Shaping a minibinder against a bacterial YceI-like protein

The site on this bacterial lipid/polyisoprenoid-binding YceI-like domain-containing protein posed a mixed chemical problem. Greasy and aromatic side chains, many on loops, lay alongside arginines, histidines and other polar groups, so a binder had to cover nonpolar surface while finding partners for groups that would otherwise prefer water.

The target sequence: MFEIDKAHSRVGFAVKHMVISTVRGEFTDYSATILFDENDVTKSSIEGTINVASITTGNERRDNHLRSGDFFDAEQYPEIKFKSEKVVKTDDGYVMHGDLTIRDVTKKVDIPFKVTGIIDDPWGNRRVGIEASLTINRFDFGVSWNQTLDKGGLVAGKEVDIELLLEATRKI

The starting minibinder, 81 residues long: SEYTLEDVYNEAMSAADKLEAVIRNGGELDGKSPETVKYEFWWIADGFLEIAAEDDDLDEEEREMVERMAARVERLERLLQ

Predicted starting complex, target first:
Amino acid sequence: MFEIDKAHSRVGFAVKHMVISTVRGEFTDYSATILFDENDVTKSSIEGTINVASITTGNERRDNHLRSGDFFDAEQYPEIKFKSEKVVKTDDGYVMHGDLTIRDVTKKVDIPFKVTGIIDDPWGNRRVGIEASLTINRFDFGVSWNQTLDKGGLVAGKEVDIELLLEATRKI
Amino acid sequence: SEYTLEDVYNEAMSAADKLEAVIRNGGELDGKSPETVKYEFWWIADGFLEIAAEDDDLDEEEREMVERMAARVERLERLLQ
């Protein structure tokens, strides 16, 4: 059973802003139960939660709006959840199939990931590095606040690029 | 795309005018609540300031736009108190 090392991990996202820019943010409070099989990564599984209130984009006014009923509605839906169903191997790495829940909507997603390394660290832990990404359409999950610009396009884009940079440890 | 920093500035100032109108007159604007008009302004105005802050090559006119937007945001925040 591996645990996330938050000091060396990031749950990040990016969305287009004003057509020409990108807002980048992260969630700072999350946890997961990780069963990682070093001998056959396809036998691995994860079940995780993210505390929605921990969202930050570096702008307090925007972050408050993101927590509101126009977006995540953190008061009613305080957690984003993920539960893996299976892991399959690909030419370039692996894909994790699982259920992603945002607000009251659960959707199946496919998450490409790579194992970037497995080591024994100097502090008595087995350590695995994982990089993963996916793009979702926030409207599919009811995260639907929308504002258009006079020349067309959205103030906040609908596609959200999610980037997961994870290190997880187990005591040897 | 064909959007420039000046285009973003002009949209932000238009949104500022709408928010100021709602503050001074009360009520809705084109079917939008004051709260909606406020968030629409903040997304665009903060967006402009963030875009400008990341640009190392602003000319003098662009720097003046940044100063005017920052001042407009501050004034509107005081009016919303």

All structures and outcomes here were computed rather than measured, and real binding may differ.

The binder's second helix initially set Trp43 among the target's His17, Arg62, Leu66, Phe71, Trp145, Val155 and Ala156, with further contacts coming from the N-terminal loop and the other two helices. Each candidate was made from the best design so far, called the working design, and compared with it.

Glutamine in place of Glu50, on the binder's second helix, likely lost on predicted binding. The glutamate had hydrogen-bonded to target Asn59 and formed a salt bridge with Arg62. Glutamine bonded to the backbone of target Thr22 instead, and binder Ile51 lost touch with target Met18. Since the two side chains are similar in size, the missing charge was the probable cause.

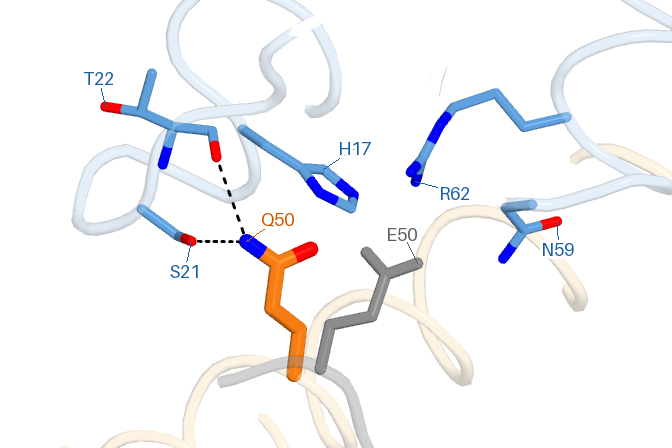
Glutamine in place of Glu50 near target His17, Ser21, Thr22, Asn59 and Arg62, with the old side chain gray, the new one orange and target residues blue. Dashes in these pictures mark polar contacts in a single prediction; the discussion ignores those that don't recur across predictions.

With lysine in place of Glu50, the expected result was a large loss of binding. Lysine also traded target Asn59 and Arg62 for the Thr22 backbone. Binder Asp46 switched its salt bridge from target Arg61 to Arg62, and some packing against target Met18 and Ile20 disappeared. A positive charge near arginine presumably cost more than a neutral amide. Glu50 stayed.

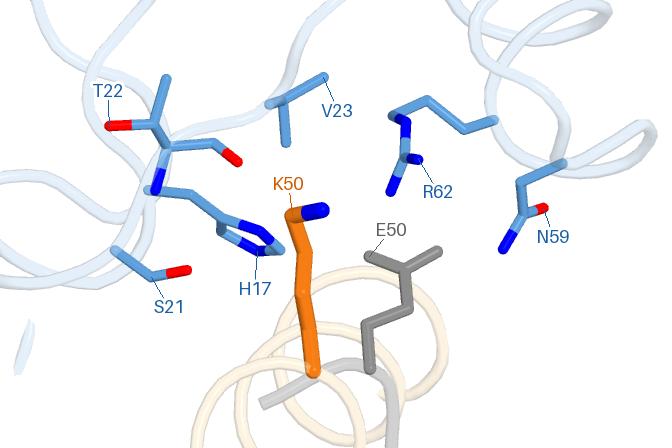
Lysine in place of Glu50, with target His17, Ser21, Thr22, Val23, Asn59 and Arg62.

With asparagine in place of Tyr39, also on the second helix, the binder was predicted to hold the target about as firmly. The ring had rested against target His65, and asparagine kept that contact while adding a hydrogen bond, perhaps making up for its smaller surface. The working design kept tyrosine.

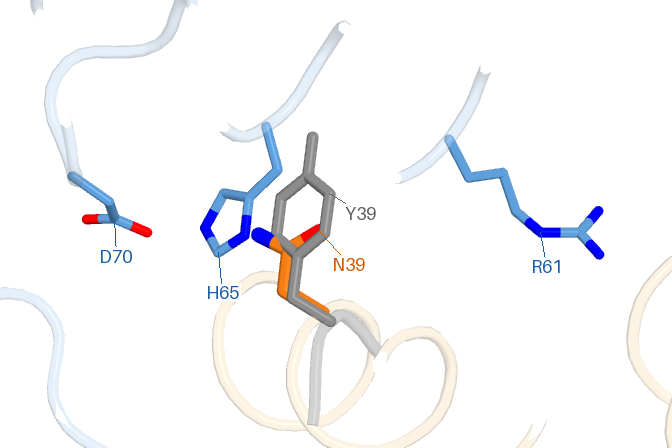
Asparagine in place of Tyr39, with target Arg61, His65 and Asp70.

Threonine in place of Ile44 gave a gain in predicted affinity. This second-helix isoleucine had touched target Met18, Gln147 and Val155, whereas threonine touched only Met18. Elsewhere, binder Val8 reached target Ile20 and binder Ile51 left Met18. A smaller, more polar residue may have let the helices settle differently, though the contacts alone did not explain the gain. Thr44 was carried forward.

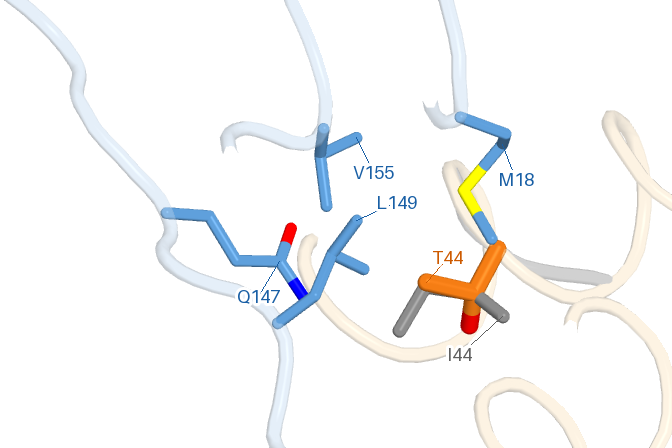
Threonine in place of Ile44, with target Met18, Gln147, Leu149 and Val155.

Against the new working design, leucine in place of Asp46 likely lost heavily on predicted binding. From the second helix, the aspartate had made a hydrogen bond to target Asn59 and a salt bridge to Arg61. Leucine can form neither, which may account for the loss, but this candidate could not be placed reliably on the target, so its contacts were unknown.

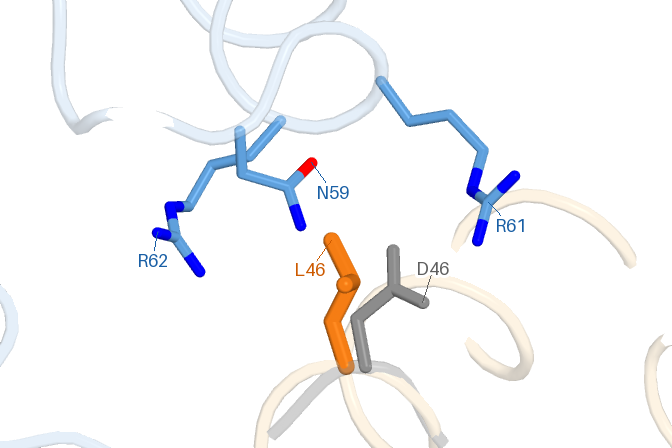
Leucine in place of Asp46, laid onto the earlier design's pose, with target Asn59, Arg61 and Arg62.

For lysine in place of Glu11, on the first helix, the expected result was essentially no change in binding. Glutamate had bonded to the backbone of target Asp150 and Lys151 while sitting near the like charge of Asp150. Lysine formed a salt bridge with that aspartate and bonded to the backbone of target Thr148 instead. Better charge pairing may have merely offset the contacts given up, and the mutation was not kept.

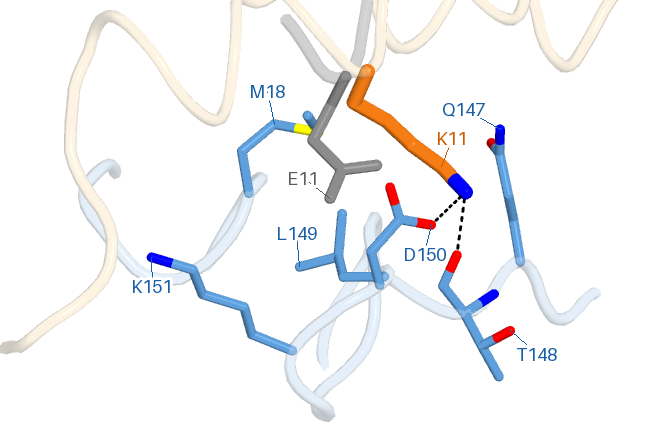
Lysine in place of Glu11, with target Met18 and Gln147 through Lys151.

With tyrosine in place of Asp46, the modelled binder held the target far less firmly. The ring only grazed target Asn59 and Arg61, the aspartate's former partners. A hydroxyl on a bulky, neutral side chain was apparently no substitute for a compact carboxylate.

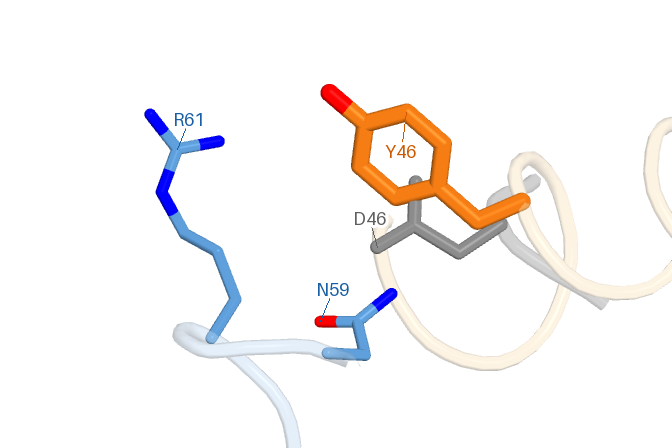
Tyrosine in place of Asp46, with target Asn59 and Arg61.

Aspartate in place of Tyr3, in the binder's N-terminal loop, lowered predicted affinity. In the working design, tyrosine lay against target Val19, Leu149 and Lys151, while aspartate met only Ile20. A charged group was probably a poor match for this largely greasy patch.

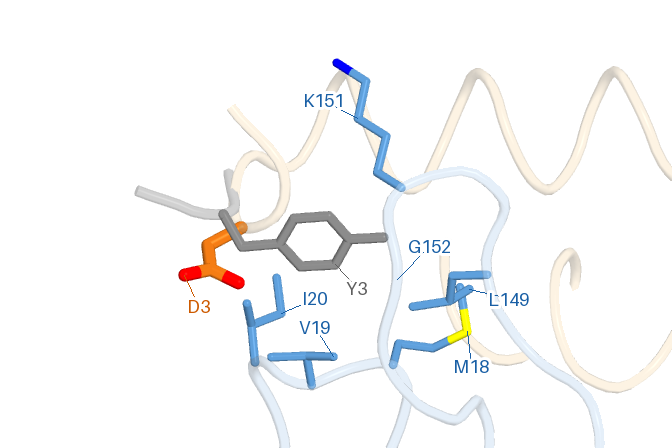
Aspartate in place of Tyr3, with target Met18, Val19, Ile20, Leu149 and Lys151.

Threonine in place of Asp46 likely lost by a wide margin on predicted binding. It merely brushed target His17, Asn59 and Arg62, without the aspartate's hydrogen bond or salt bridge, and binder Glu50 lost its own bond to Asn59. Being small and polar did not seem to be enough here.

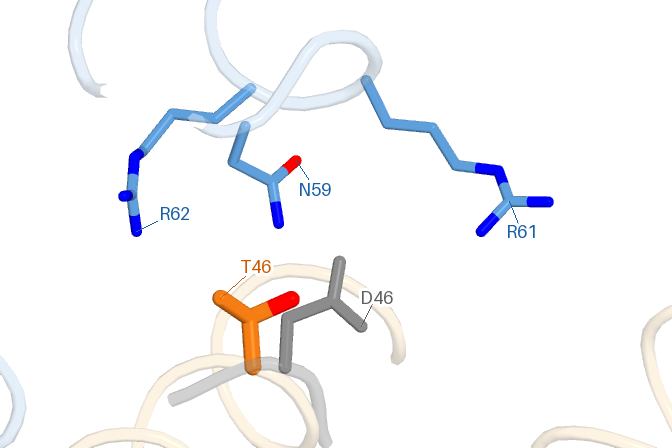
Threonine in place of Asp46, with target Asn59, Arg61 and Arg62.

Giving the binder alanine in place of Tyr39 was expected to weaken binding. Alanine still touched target His65, and binder Ile51 regained target Met18. Taken with the asparagine result, this suggested that His65 needed either a broad surface or a hydrogen bond, and a methyl group offered neither.

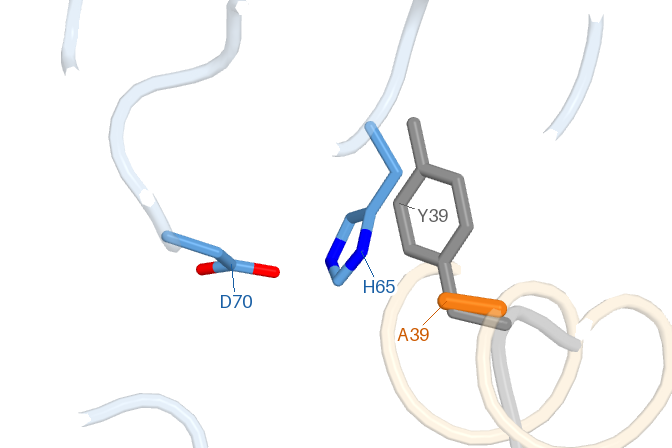
Alanine in place of Tyr39, with target His65 and Asp70.

With glutamate in place of Trp42, on the second helix, the binder was predicted to grip the target less firmly. Both side chains lay against target Arg61, but glutamate formed no salt bridge despite its opposite charge. The broad indole face, a good partner for arginine's flat cationic group, was probably worth more.

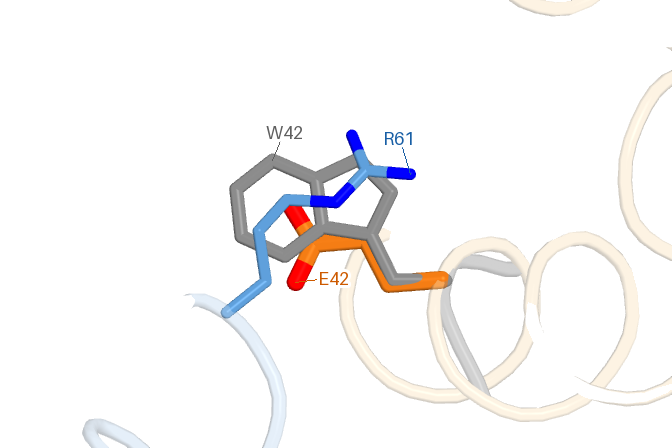
Glutamate in place of Trp42, with target Arg61.

Proline in place of Tyr3 raised predicted affinity. It kept the contact with target Val19 and gave up Leu149 and Lys151, while binder Glu2 gained target Ile20 and binder Ile51 returned to target Met18. Unlike aspartate, proline is nonpolar and restricts the backbone, which may have seated the loop better on this patch. Pro3 joined Thr44 in the working design.

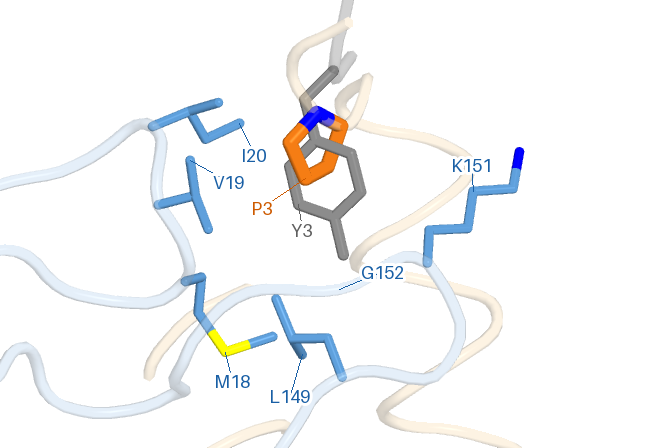
Proline in place of Tyr3, with target Met18, Val19, Ile20, Leu149 and Lys151.

Against that design, valine in place of Thr4 likely lost on computed binding. Neither loop residue made more than glancing contact with target Ile20, but binder Glu2 no longer rested on it. The two side chains are nearly the same shape, so removing the hydroxyl may have acted indirectly, through the loop's conformation.

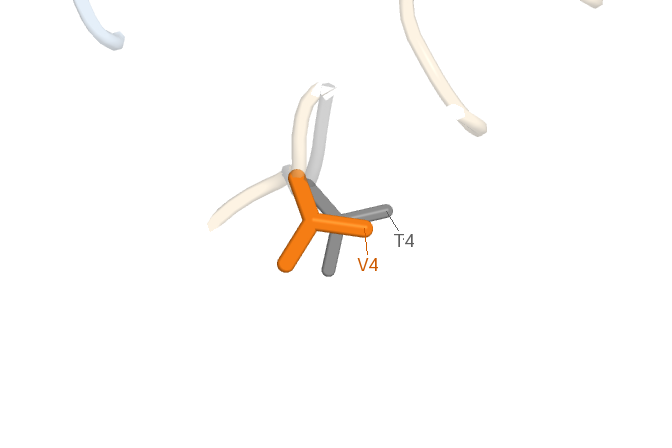
Valine in place of Thr4, with no target residue close enough to be drawn.

For isoleucine in place of Glu77, on the third helix, the expected result was little or no change in binding. The salt bridge to target Arg61 disappeared, and isoleucine scarcely reached that residue. The bridge may have been dispensable because binder Asp46 and Trp42 already engaged the same arginine. Glu77 stayed.

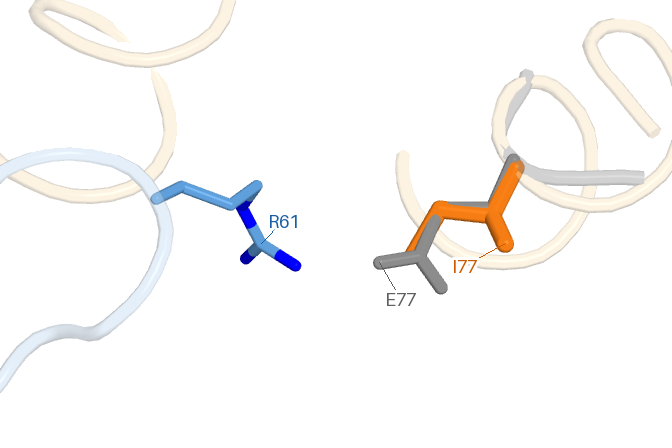
Isoleucine in place of Glu77, with target Arg61.

With tyrosine in place of Val73, also on the third helix, the modelled binder held on about as firmly. Valine had hardly reached target Arg61, whereas tyrosine hydrogen-bonded to it. However, binder Asp46 lost its bridge to Arg61, Glu50 its bond to target Asn59, and Ile51 its contact with target Met18. The changes apparently cancelled, and valine was retained.

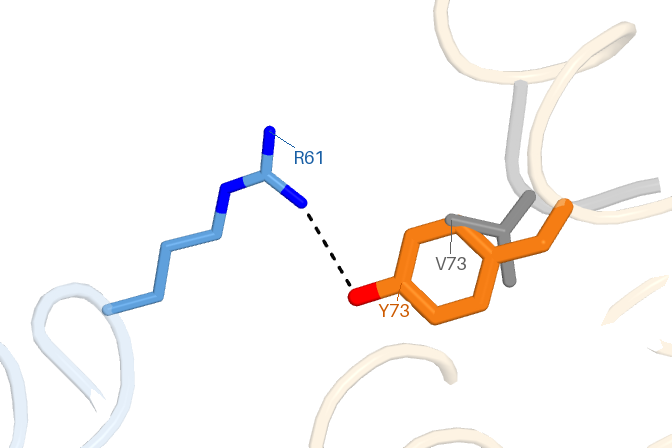
Tyrosine in place of Val73, with target Arg61.

Threonine in place of Asp46, this time with Pro3 present, brought a large loss in predicted affinity. Again the aspartate's bonds to target Asn59 and Arg61 gave way to faint contacts, and binder Glu50 lost its hydrogen bond to Asn59. The altered loop evidently did not make this position more tolerant.

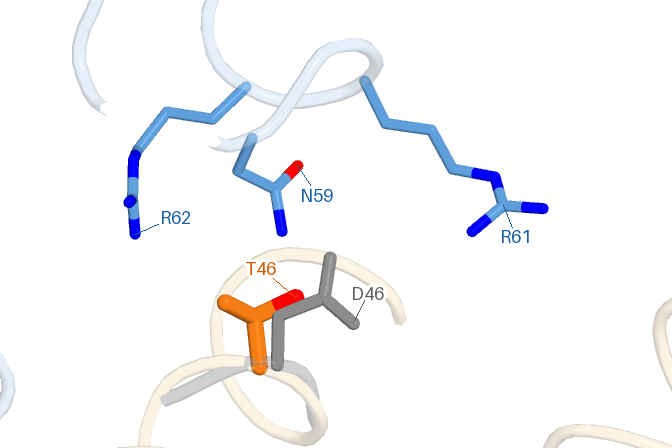
Threonine in place of Asp46, shown with target Asn59, Arg61 and Arg62.

The best design overall carried threonine in place of Ile44 and proline in place of Tyr3. It was predicted to bind far better than the start, with a confidently modelled interface.

Its sequence: SEPTLEDVYNEAMSAADKLEAVIRNGGELDGKSPETVKYEFWWTADGFLEIAAEDDDLDEEEREMVERMAARVERLERLLQ

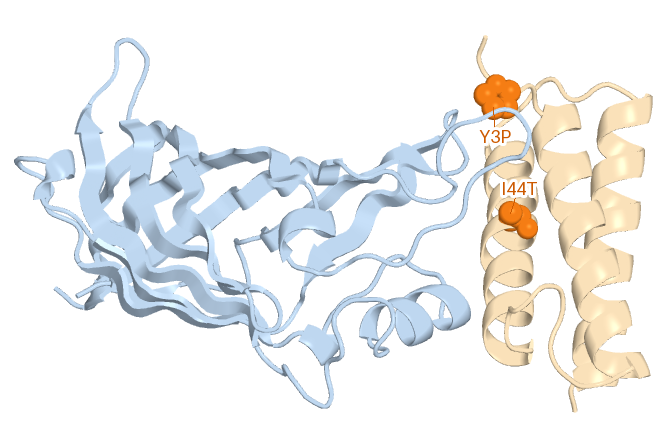
The whole final complex, with the target pale blue, the binder pale orange and the changed side chains, Pro3 and Thr44, as orange spheres.

For this target, the predictions favored acidic side chains at binder positions 46 and 50, facing target Asn59, Arg61 and Arg62. They also favored tryptophan at 42 against Arg61, and either a ring or a hydrogen-bonding amide at 39 against target His65. Binder Trp43 had the most extensive contacts, though it was never mutated and its importance remained an inference. Along the target's stretch from Met18 to Ile20, compact residues did best, namely proline at binder position 3 and threonine at 44, with Val8 and Ile51 adding nonpolar contact. Binder positions 11, 73 and 77 each tolerated the one mutation tried, without benefit.

The changes to avoid, according to the predictions, were above all replacing the binder's Asp46 or reversing the charge at 50, followed by glutamine at 50, aspartate at 3, valine at 4, alanine at 39 and glutamate at 42.